# Editing a minibinder against FapR

The target was the transcription factor FapR from Bacillales.

Target sequence: MRLSKGERQKKLQRALESEPFLTDEEMARRYGVSIQTIRLDRMELGIPELRERIKHMAEKNFDQVRSLGLEEVIGQVTELKLDHSGTSELQIREEHVFARHRIARGHHLFAQANSLAVAVVDAELVLTATAGIRFVRPVRLGETCVAHARVIHVTSHRTQVDVRTLVGEETVFQGIFDVYRSKEDQ

Starting binder sequence: MEQIFEEPTFKGNLQELWQDEEDGKFYLFLETEDGTKPASYPPIFGDFTITFDNDKETVTITDNR

The two are predicted to dock like this:
């Protein structure tokens, strides 16, 4: 049984009073919710990010873990031809869906597609500059999302990647990602 | 302070998308000069489009139904 939002936020606030450096990951595990749910709770409660909370205590050089590993390729890469194409697979499981509706939360499909688009570009520094993405239909628990990325256009500073995500033969998500390549990568 | 305009276009660089499991809203974490600010869009499950452009610092959500 999950706590209500109000109950969770009250407990989170009290926990941070006694343990001010709890990470969003630790709080997510403690309350059985996603890291992003904790982030939203902190924002609504006016609680600063961990980096800001730590600043006062340590000026030492610590590596900082970014919130929710956006750098990681989401799903399992099954094919990768740099500057050409790539494929990844993501099976939709309980952690990806709304419990009552068993429909995947849309940011998982976006994360799979965006991370694959970044991964296919052969450069040390790659940043998504623009994207147009379409969520075609809801994806359900147990479906496997196969994302197909294809480089479709290259300019001096940008690479355009088309990503189409299929369940079986059906397109469920599609996006065109313009990613920026650093000139200094030369 | 949330934007009071429920328009399809939001100002800021899209740092992260999140569809909340409790209320079904899409949350946009937008990087601005004043730090990361949340914005939200009512629950939507398909068919819809999100367009973001970090050069123009905008995010647009379009309901395709």
């Amino acid at each position: 049984m999950r706590l209500s939002k109000g109950e969770r936020q009250k407990k989170l606030q009290r926990a941070l009073e006694s343990e001010p450096f709890l990470t969003d990951e630790e709080m997510a595990r403690r309350y059985g919710v996603s890291i992003q749910t904790i982030r939203l709770d902190r924002m609504e409660l006016g609680i600063p990010e961990l980096r800001e909370r730590i600043k006062h205590m340590a000026e030492k050089n610590f590596d900082q873990v970014r919130s929710l590993g956006l750098e990681e390729v989401i799903g399992q890469v099954t094919e990768l031809k740099l500057d050409h194409s790539g494929t990844s697979e993501l099976q939709i499981r309980e952690e990806h869906v709304f419990a009552r509706h068993r429909i995947a939360r849309g940011h998982h499909l976006f994360a799979q597609a965006n991370s694959l688009a970044v991964a296919v570009v052969d450069a040390e520094l790659v940043l998504t500059a623009t994207a147009g993405i379409r969520f075609v239909r809801p994806v359900r628990l147990g479906e496997t999302c196969v994302a197909h990325a294809r480089v479709i256009h290259v300019t001096s500073h940008r690479t355009q990647v088309d990503v189409r995500t299929l369940v079986g033969e059906e397109t469920v998500f599609q996006g065109i990602f313009d990613v920026y390549r650093s000139k200094e990568d030369q | 302070m949330e934007q009071i305009f429920e328009e399809p276009t939001f100002k800021g660089n899209l740092q992260e998308l999140w569809q909340d499991e409790e209320d079904g809203k899409f949350y946009l974490f937008l990087e601005t000069e004043d730090g990361t600010k949340p914005a939200s869009y009512p629950p939507i499950f398909g068919d819809f489009t999100i367009t973001f452009d970090n050069d123009k610092e905008t995010v647009t959500i379009t309901d395709n139904r």

All structures and binding effects described here were predicted by computation, not measured in experiments.

## Strands 2 and 3

The first candidate made the edit E16->K on binder strand 2, where the glutamate had formed a salt bridge with target R39. The modelled interaction got stronger, and this became the baseline. The lysine found no steady partner, but the binder shifted and its D47 came to rest against target V136. The gain may have come from that repositioning.

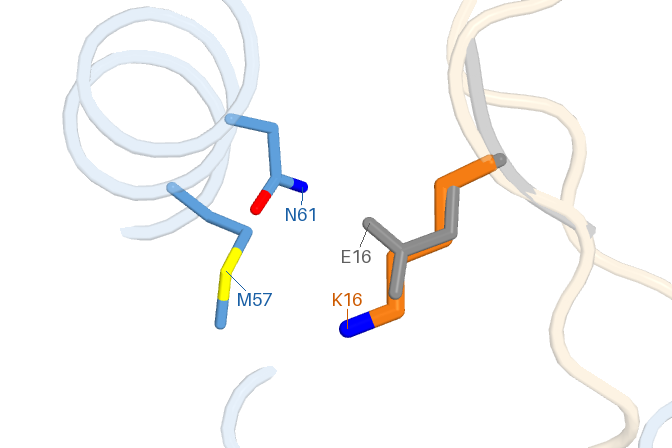
E16->K near target M57 and N61, with the old side chain in gray (overlaid on the new pose), the new one in orange and target residues in blue. Only one of the repeated predictions is pictured each time, with dashes for its possible hydrogen bonds; only those that persist from model to model count as bonds in the text.

Q19->D shortened a strand 2 glutamine that lay against target F98 and R105. Its backbone hydrogen-bonded to target R105 and H107, and its side chain to the backbone of G106. The edit was expected to hurt badly, and the binder could no longer be placed reliably. Aspartate has less reach and no amide to donate a hydrogen bond, either of which could have mattered.

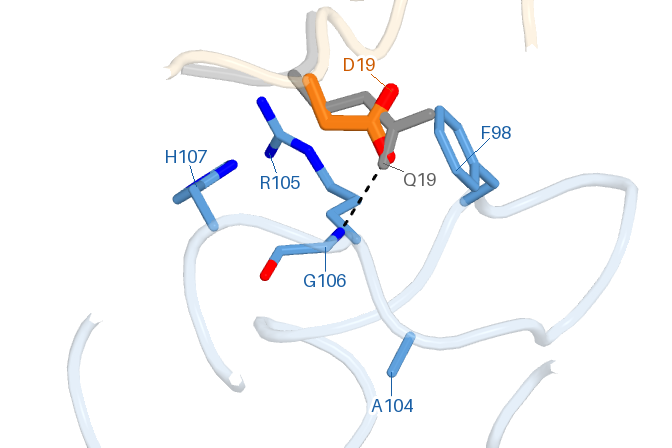
Q19->D beside target F98, R105, G106 and H107.

Next came F26->W on strand 3 with T49->S on strand 5. The phenylalanine had touched target G106, while the threonine only grazed I133 and R134. The pair was expected to help, and both edits entered the baseline. The pose shifted, and the tryptophan reached target H107 and F135 as well as G106, while serine remained as peripheral as threonine. The broader ring was a plausible contributor, though it was not tested alone.

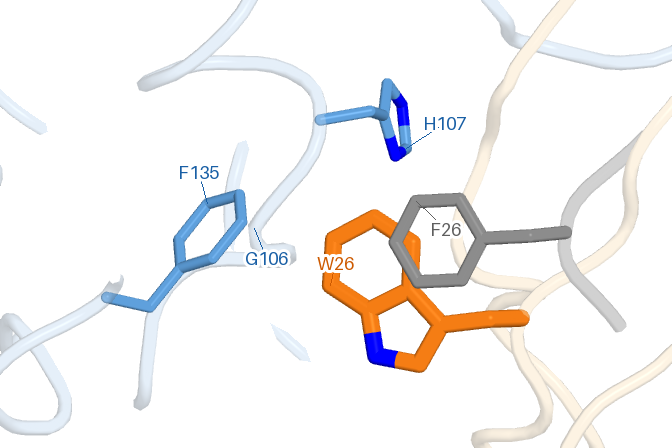
F26->W with target G106, H107 and F135.

Q19->Y put an aromatic ring in place of the glutamine that engaged target F98 and R105 through H107. The modelled interaction became far weaker, with no dependable pose. A bulky, rigid side chain probably could not reproduce the glutamine's close approach to the target backbone.

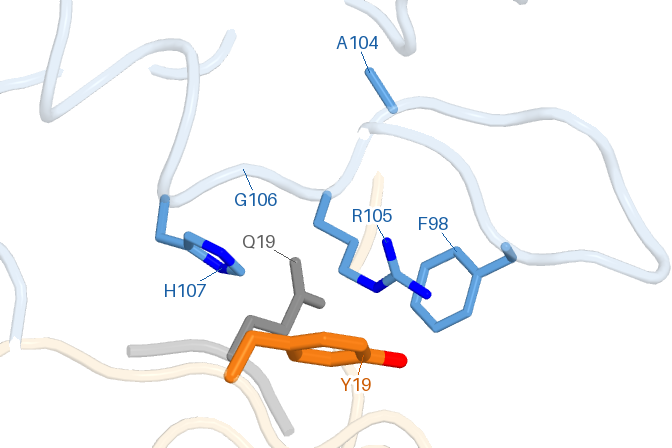
Q19->Y beside target F98 and A104 through H107.

W26->S and E31->K were tried together on strand 3. The tryptophan had covered target G106, H107 and F135, whereas the glutamate had no lasting contact. This candidate was expected to hurt considerably. Neither new residue held on to the target, and the binder moved, its E21 gaining a backbone hydrogen bond with target A99. Trading a nonpolar side chain for a small polar one may have been costly, but the charge reversal could also have contributed.

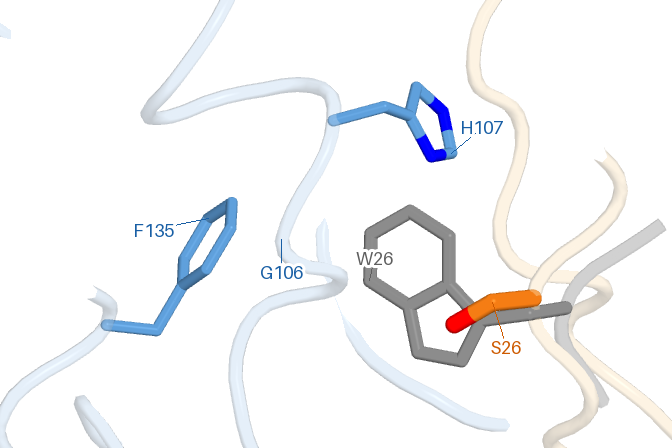
W26->S with target G106, H107 and F135.

Another candidate combined N13->K on strand 2, W26->V on strand 3 and T51->F on strand 5. The asparagine had no steady partner, the tryptophan lay on target G106, H107 and F135, and the threonine brushed A131 and G132. The modelled interaction strengthened, and all three edits were carried forward.

Of the new residues, only F51 made steady contact, against target A131. In the shifted pose, binder L17 reached target H107, and binder E21 gained a backbone hydrogen bond with A99 and a salt bridge with R105. A large ring at position 26 was thus dispensable in this setting. Valine, being nonpolar and well suited to strands, may have supported the sheet better than serine, but no single edit could be credited.

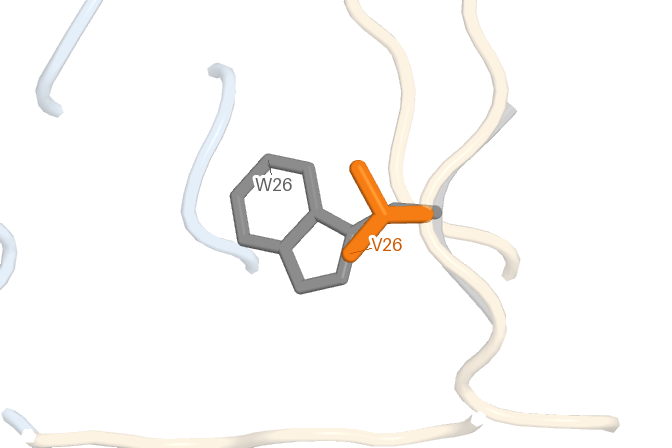
W26->V, with the old binder overlaid on the new pose and no target residue near enough to draw.

## Around target F98 and H107

Q19->E was paired with the loop edit F45->E. The glutamine had touched target F98 and hydrogen-bonded with R105, G106 and H107, and the phenylalanine had nestled against F98 and I103. Together the edits made the modelled interaction much weaker. E19 kept the glutamine's contacts and also touched R105, but E45 lost hold of the target. Binder W18 picked up target R105, while binder E21 lost its packing there and its bond to A99. Placing a charge at the hydrophobic patch seemed the likelier cause.

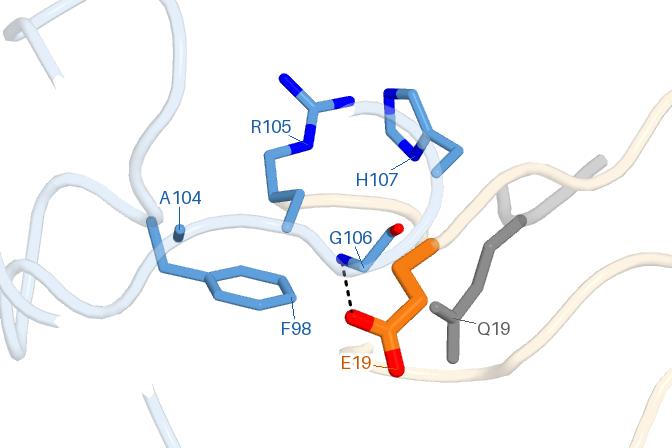
Q19->E among target F98, R105, G106 and H107.

L17->I and Q19->Y changed two strand 2 residues, the leucine lying against target H107 and F110 and the glutamine beside F98 and G106. The combination was expected to hurt severely, and it gave no trustworthy pose. The tyrosine had done the same without a second edit, so little could be learned about isoleucine.

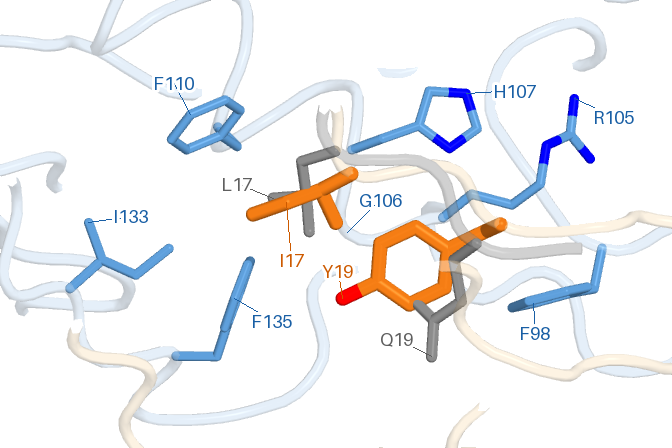
L17->I and Q19->Y with target F98, H107, F110 and F135.

Q19->Y was then made alone on this baseline, again replacing the glutamine's contacts with target F98 and R105 through H107. Once more the modelled interaction weakened greatly and the binder's placement was uncertain. The apparent misfit of tyrosine had outlasted the change in pose.

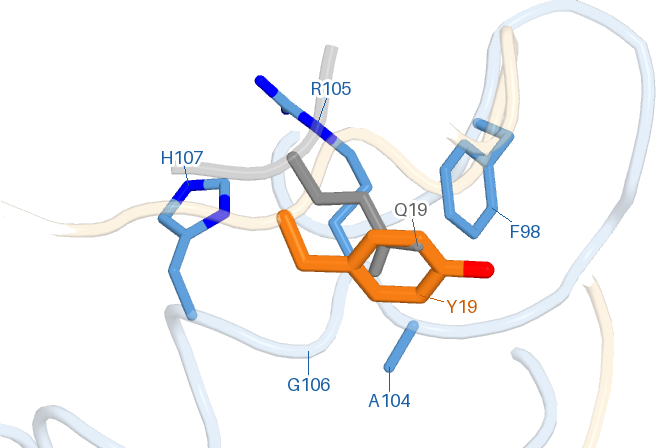
Q19->Y overlaid on the baseline pose, near target F98 and A104 through H107.

## The binder's loops

One candidate carried K16->S on strand 2, P38->Q on strand 4 and D55->Y in the loop after strand 5. By now the lysine rested on target N61, and the proline had no stable contact. The aspartate formed a salt bridge with target R158 and both touched and hydrogen-bonded to Y180. The set was expected to hurt a great deal.

Y55 lay against target A129 and Y180 without either polar link, S16 only skimmed N61 and F62, and Q38 found no partner. Binder F52 gained contact with A129, while binder E21 lost its bond to A99. Losing the aspartate's polar links was a reasonable explanation, although the other edits may have shared the blame.

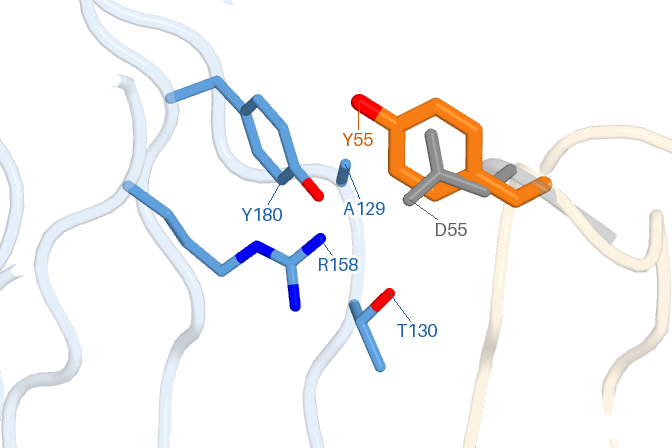
D55->Y with target A129, T130, R158 and Y180.

N54->D altered a loop residue that shared a backbone hydrogen bond with target A129, and D63->F a strand 6 residue with no steady contact. The modelled interaction came out far weaker, and no reliable pose emerged. The old contacts did not explain this, since aspartate can make the same backbone bond.

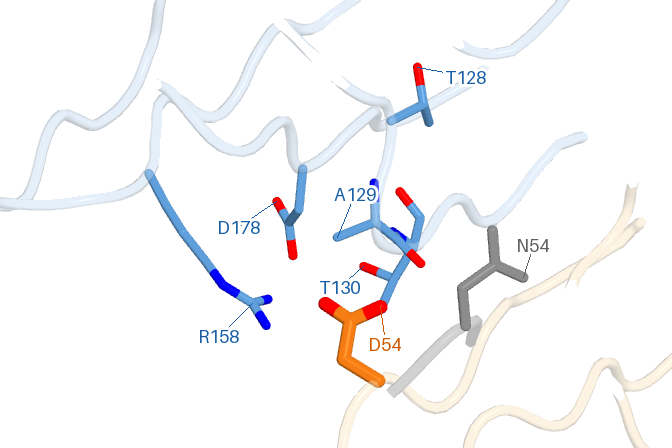
N54->D overlaid on the baseline pose, near target A129, R158 and D178.

E22->D shortened a loop residue at the fringe of target A99 and R100. The modelled interaction was essentially unchanged, and the baseline stayed. Aspartate kept the same charge and the same glancing contacts, which probably left little for the target to distinguish.

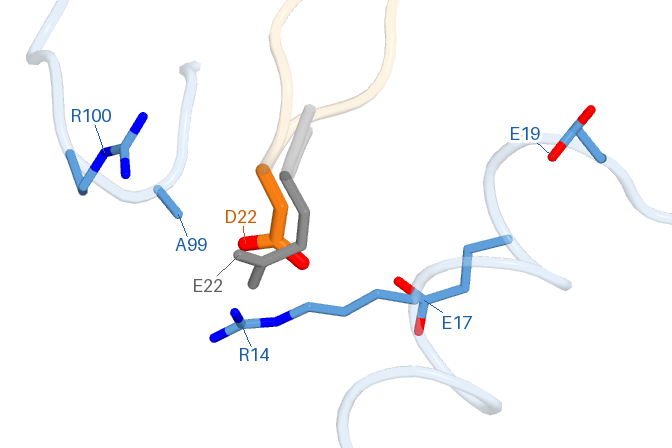
E22->D near target A99 and R100.

## Along strands 2 and 5

Q15->Y and W18->F on strand 2 came with the loop edit F45->D. The glutamine had leaned on target F62, the tryptophan on H107, and the phenylalanine on F98 and I103. A large weakening of the modelled interaction followed. F18 still met H107, but Y15 had no steady contact and D45 merely brushed target H101, I103 and P138. Lost packing at positions 15 and 45 looked more important than the smaller ring at 18, though the effects were not separated.

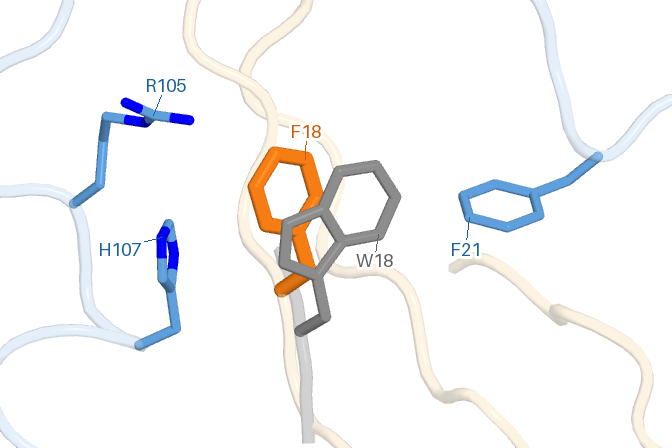
W18->F with target F21, R105 and H107.

K16->Q removed the charge from the strand 2 lysine that rested on target N61. This was expected to hurt. The glutamine made no lasting contact, and binder E21 lost its backbone bond with target A99. Lysine had now outperformed both glutamate and glutamine in single edits, suggesting that its length or positive charge helped to position the binder.

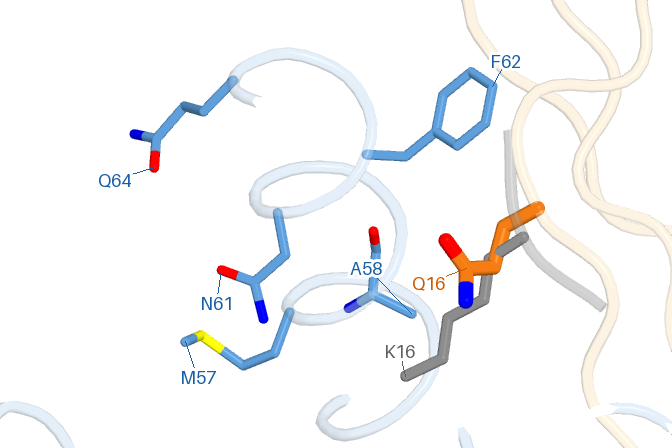
K16->Q near target A58, N61 and F62.

L17->W enlarged the strand 2 leucine touching target H107 and F110, while E22->N neutralized the loop residue skirting A99 and R100. The pair was expected to make little difference and was not kept. W17 added target G106 and F135 to the leucine's contacts, N22 grazed only A99, and binder F51 reached G132. The site apparently had room for a larger hydrophobic group, but the extra contact brought no net predicted gain.

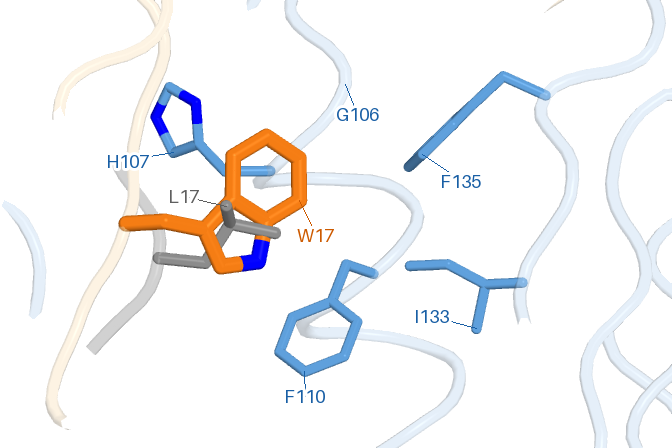
L17->W with target G106, H107, F110 and F135.

Q19->R was combined with F48->H on strand 5. The glutamine had engaged target F98 and R105 through H107, and the phenylalanine had packed against F135 while pairing with its backbone. The modelled interaction weakened sharply, leaving no credible pose. Arginine may have been too long or been repelled by target R105, and histidine offered a more polar partner to F135. Either could have been responsible.

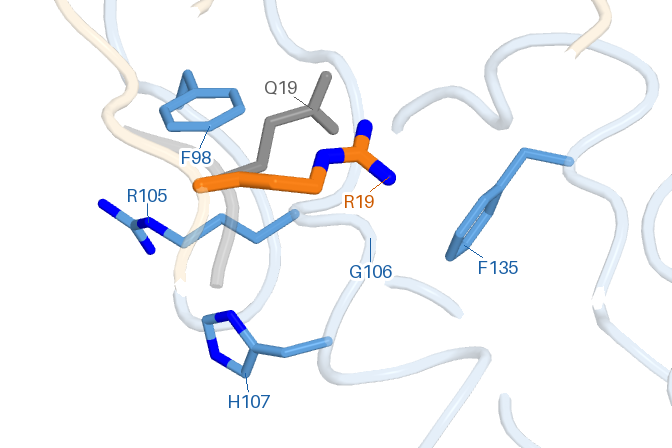
Q19->R beside target F98, R105, H107 and F135.

Q15->W replaced the strand 2 glutamine that lay against target F62. On its own, this edit was expected to hurt substantially. The tryptophan left F62 and only grazed target I54. Binder W18 and F51 gained contacts with target N61 and G132, respectively, but the backbone bonds from binder Q19 to R105 and from binder E21 to A99 disappeared. The bulky ring probably disturbed the seating of the strand.

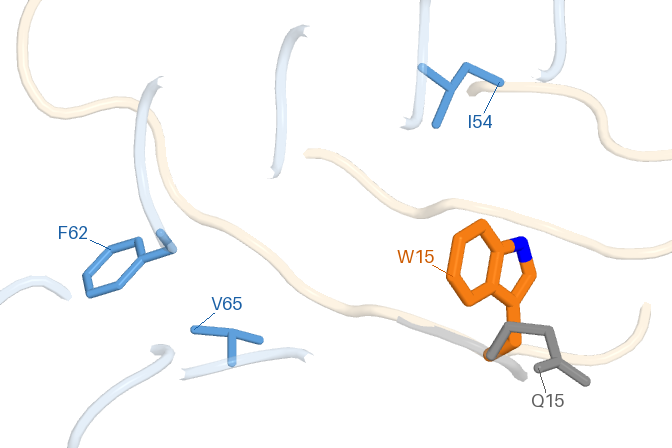
Q15->W with target I54, F62 and V65.

F45->L changed the loop residue resting on target F98 and I103, and S49->F the strand 5 residue that lightly touched I133 and R134. The modelled interaction got much weaker. F49 now packed against both of its neighbours, but L45 had no steady contact. Binder E21 also lost its bond to target A99, and binder D47 its contact with V136. Hydrophobicity alone seemed insufficient at position 45, although that position was never edited in isolation.

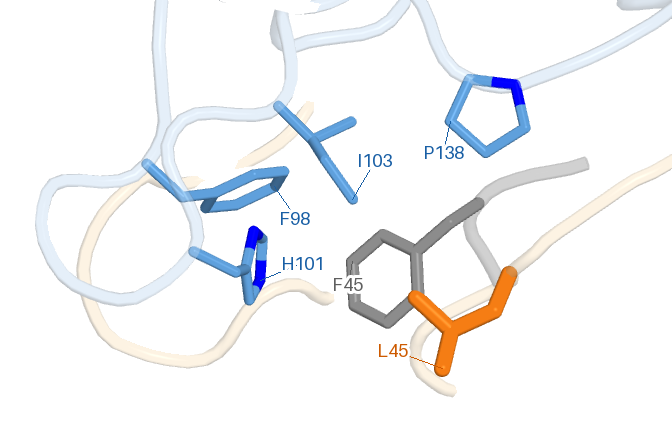
F45->L near target F98, H101, I103 and P138.

## The interface as a whole

The best design carried N13->K, E16->K, F26->V (by way of tryptophan), T49->S and T51->F. Its modelled interaction was far stronger than that of the starting binder, and its interface was predicted with confidence.

Final binder sequence: MEQIFEEPTFKGKLQKLWQDEEDGKVYLFLETEDGTKPASYPPIFGDFSIFFDNDKETVTITDNR

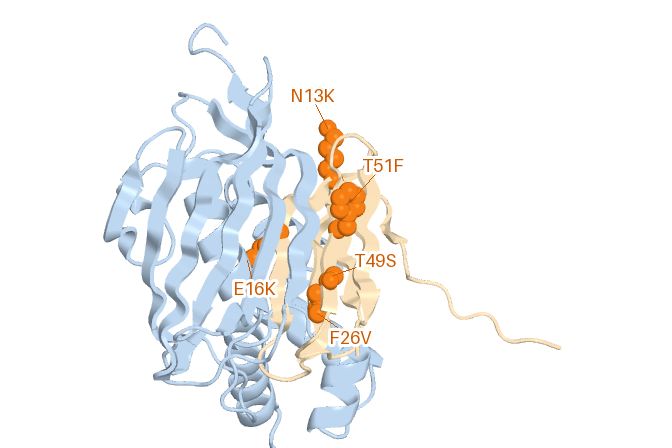
The final complex, with the target in pale blue, the binder in pale orange and side chains that differ from the start as orange spheres.

The predictions favored a binder whose F48, I50, F52 and N54 paired backbone to backbone with target F135, I133, A131 and A129, with the first three also supplying hydrophobic packing. Acidic residues flanked this strand, binder D47 meeting target R134 and binder D55 meeting R158 and Y180.

On strand 2, the clearest preference was for glutamine at 19, beside target F98 and G106. Only the similarly shaped glutamate also retained a pose. The models further favored glutamine at 15 against target F62, lysine at 16 against N61, and a hydrophobic residue at 17 against H107 and F110. Binder E21 tied the adjoining loop to target A99 and R105, and combined edits pointed to phenylalanine at 45 for the F98 and I103 patch. Position 22 appeared tolerant, and position 26 did not need to touch the target.

The predictions argued against aspartate, tyrosine and probably arginine at 19, large aromatics at 15, and glutamate or glutamine at 16. With less certainty, they also disfavored giving up the ring at 45 or the carboxylate at 55. Added packing did not compensate in candidates that lost established hydrogen bonds.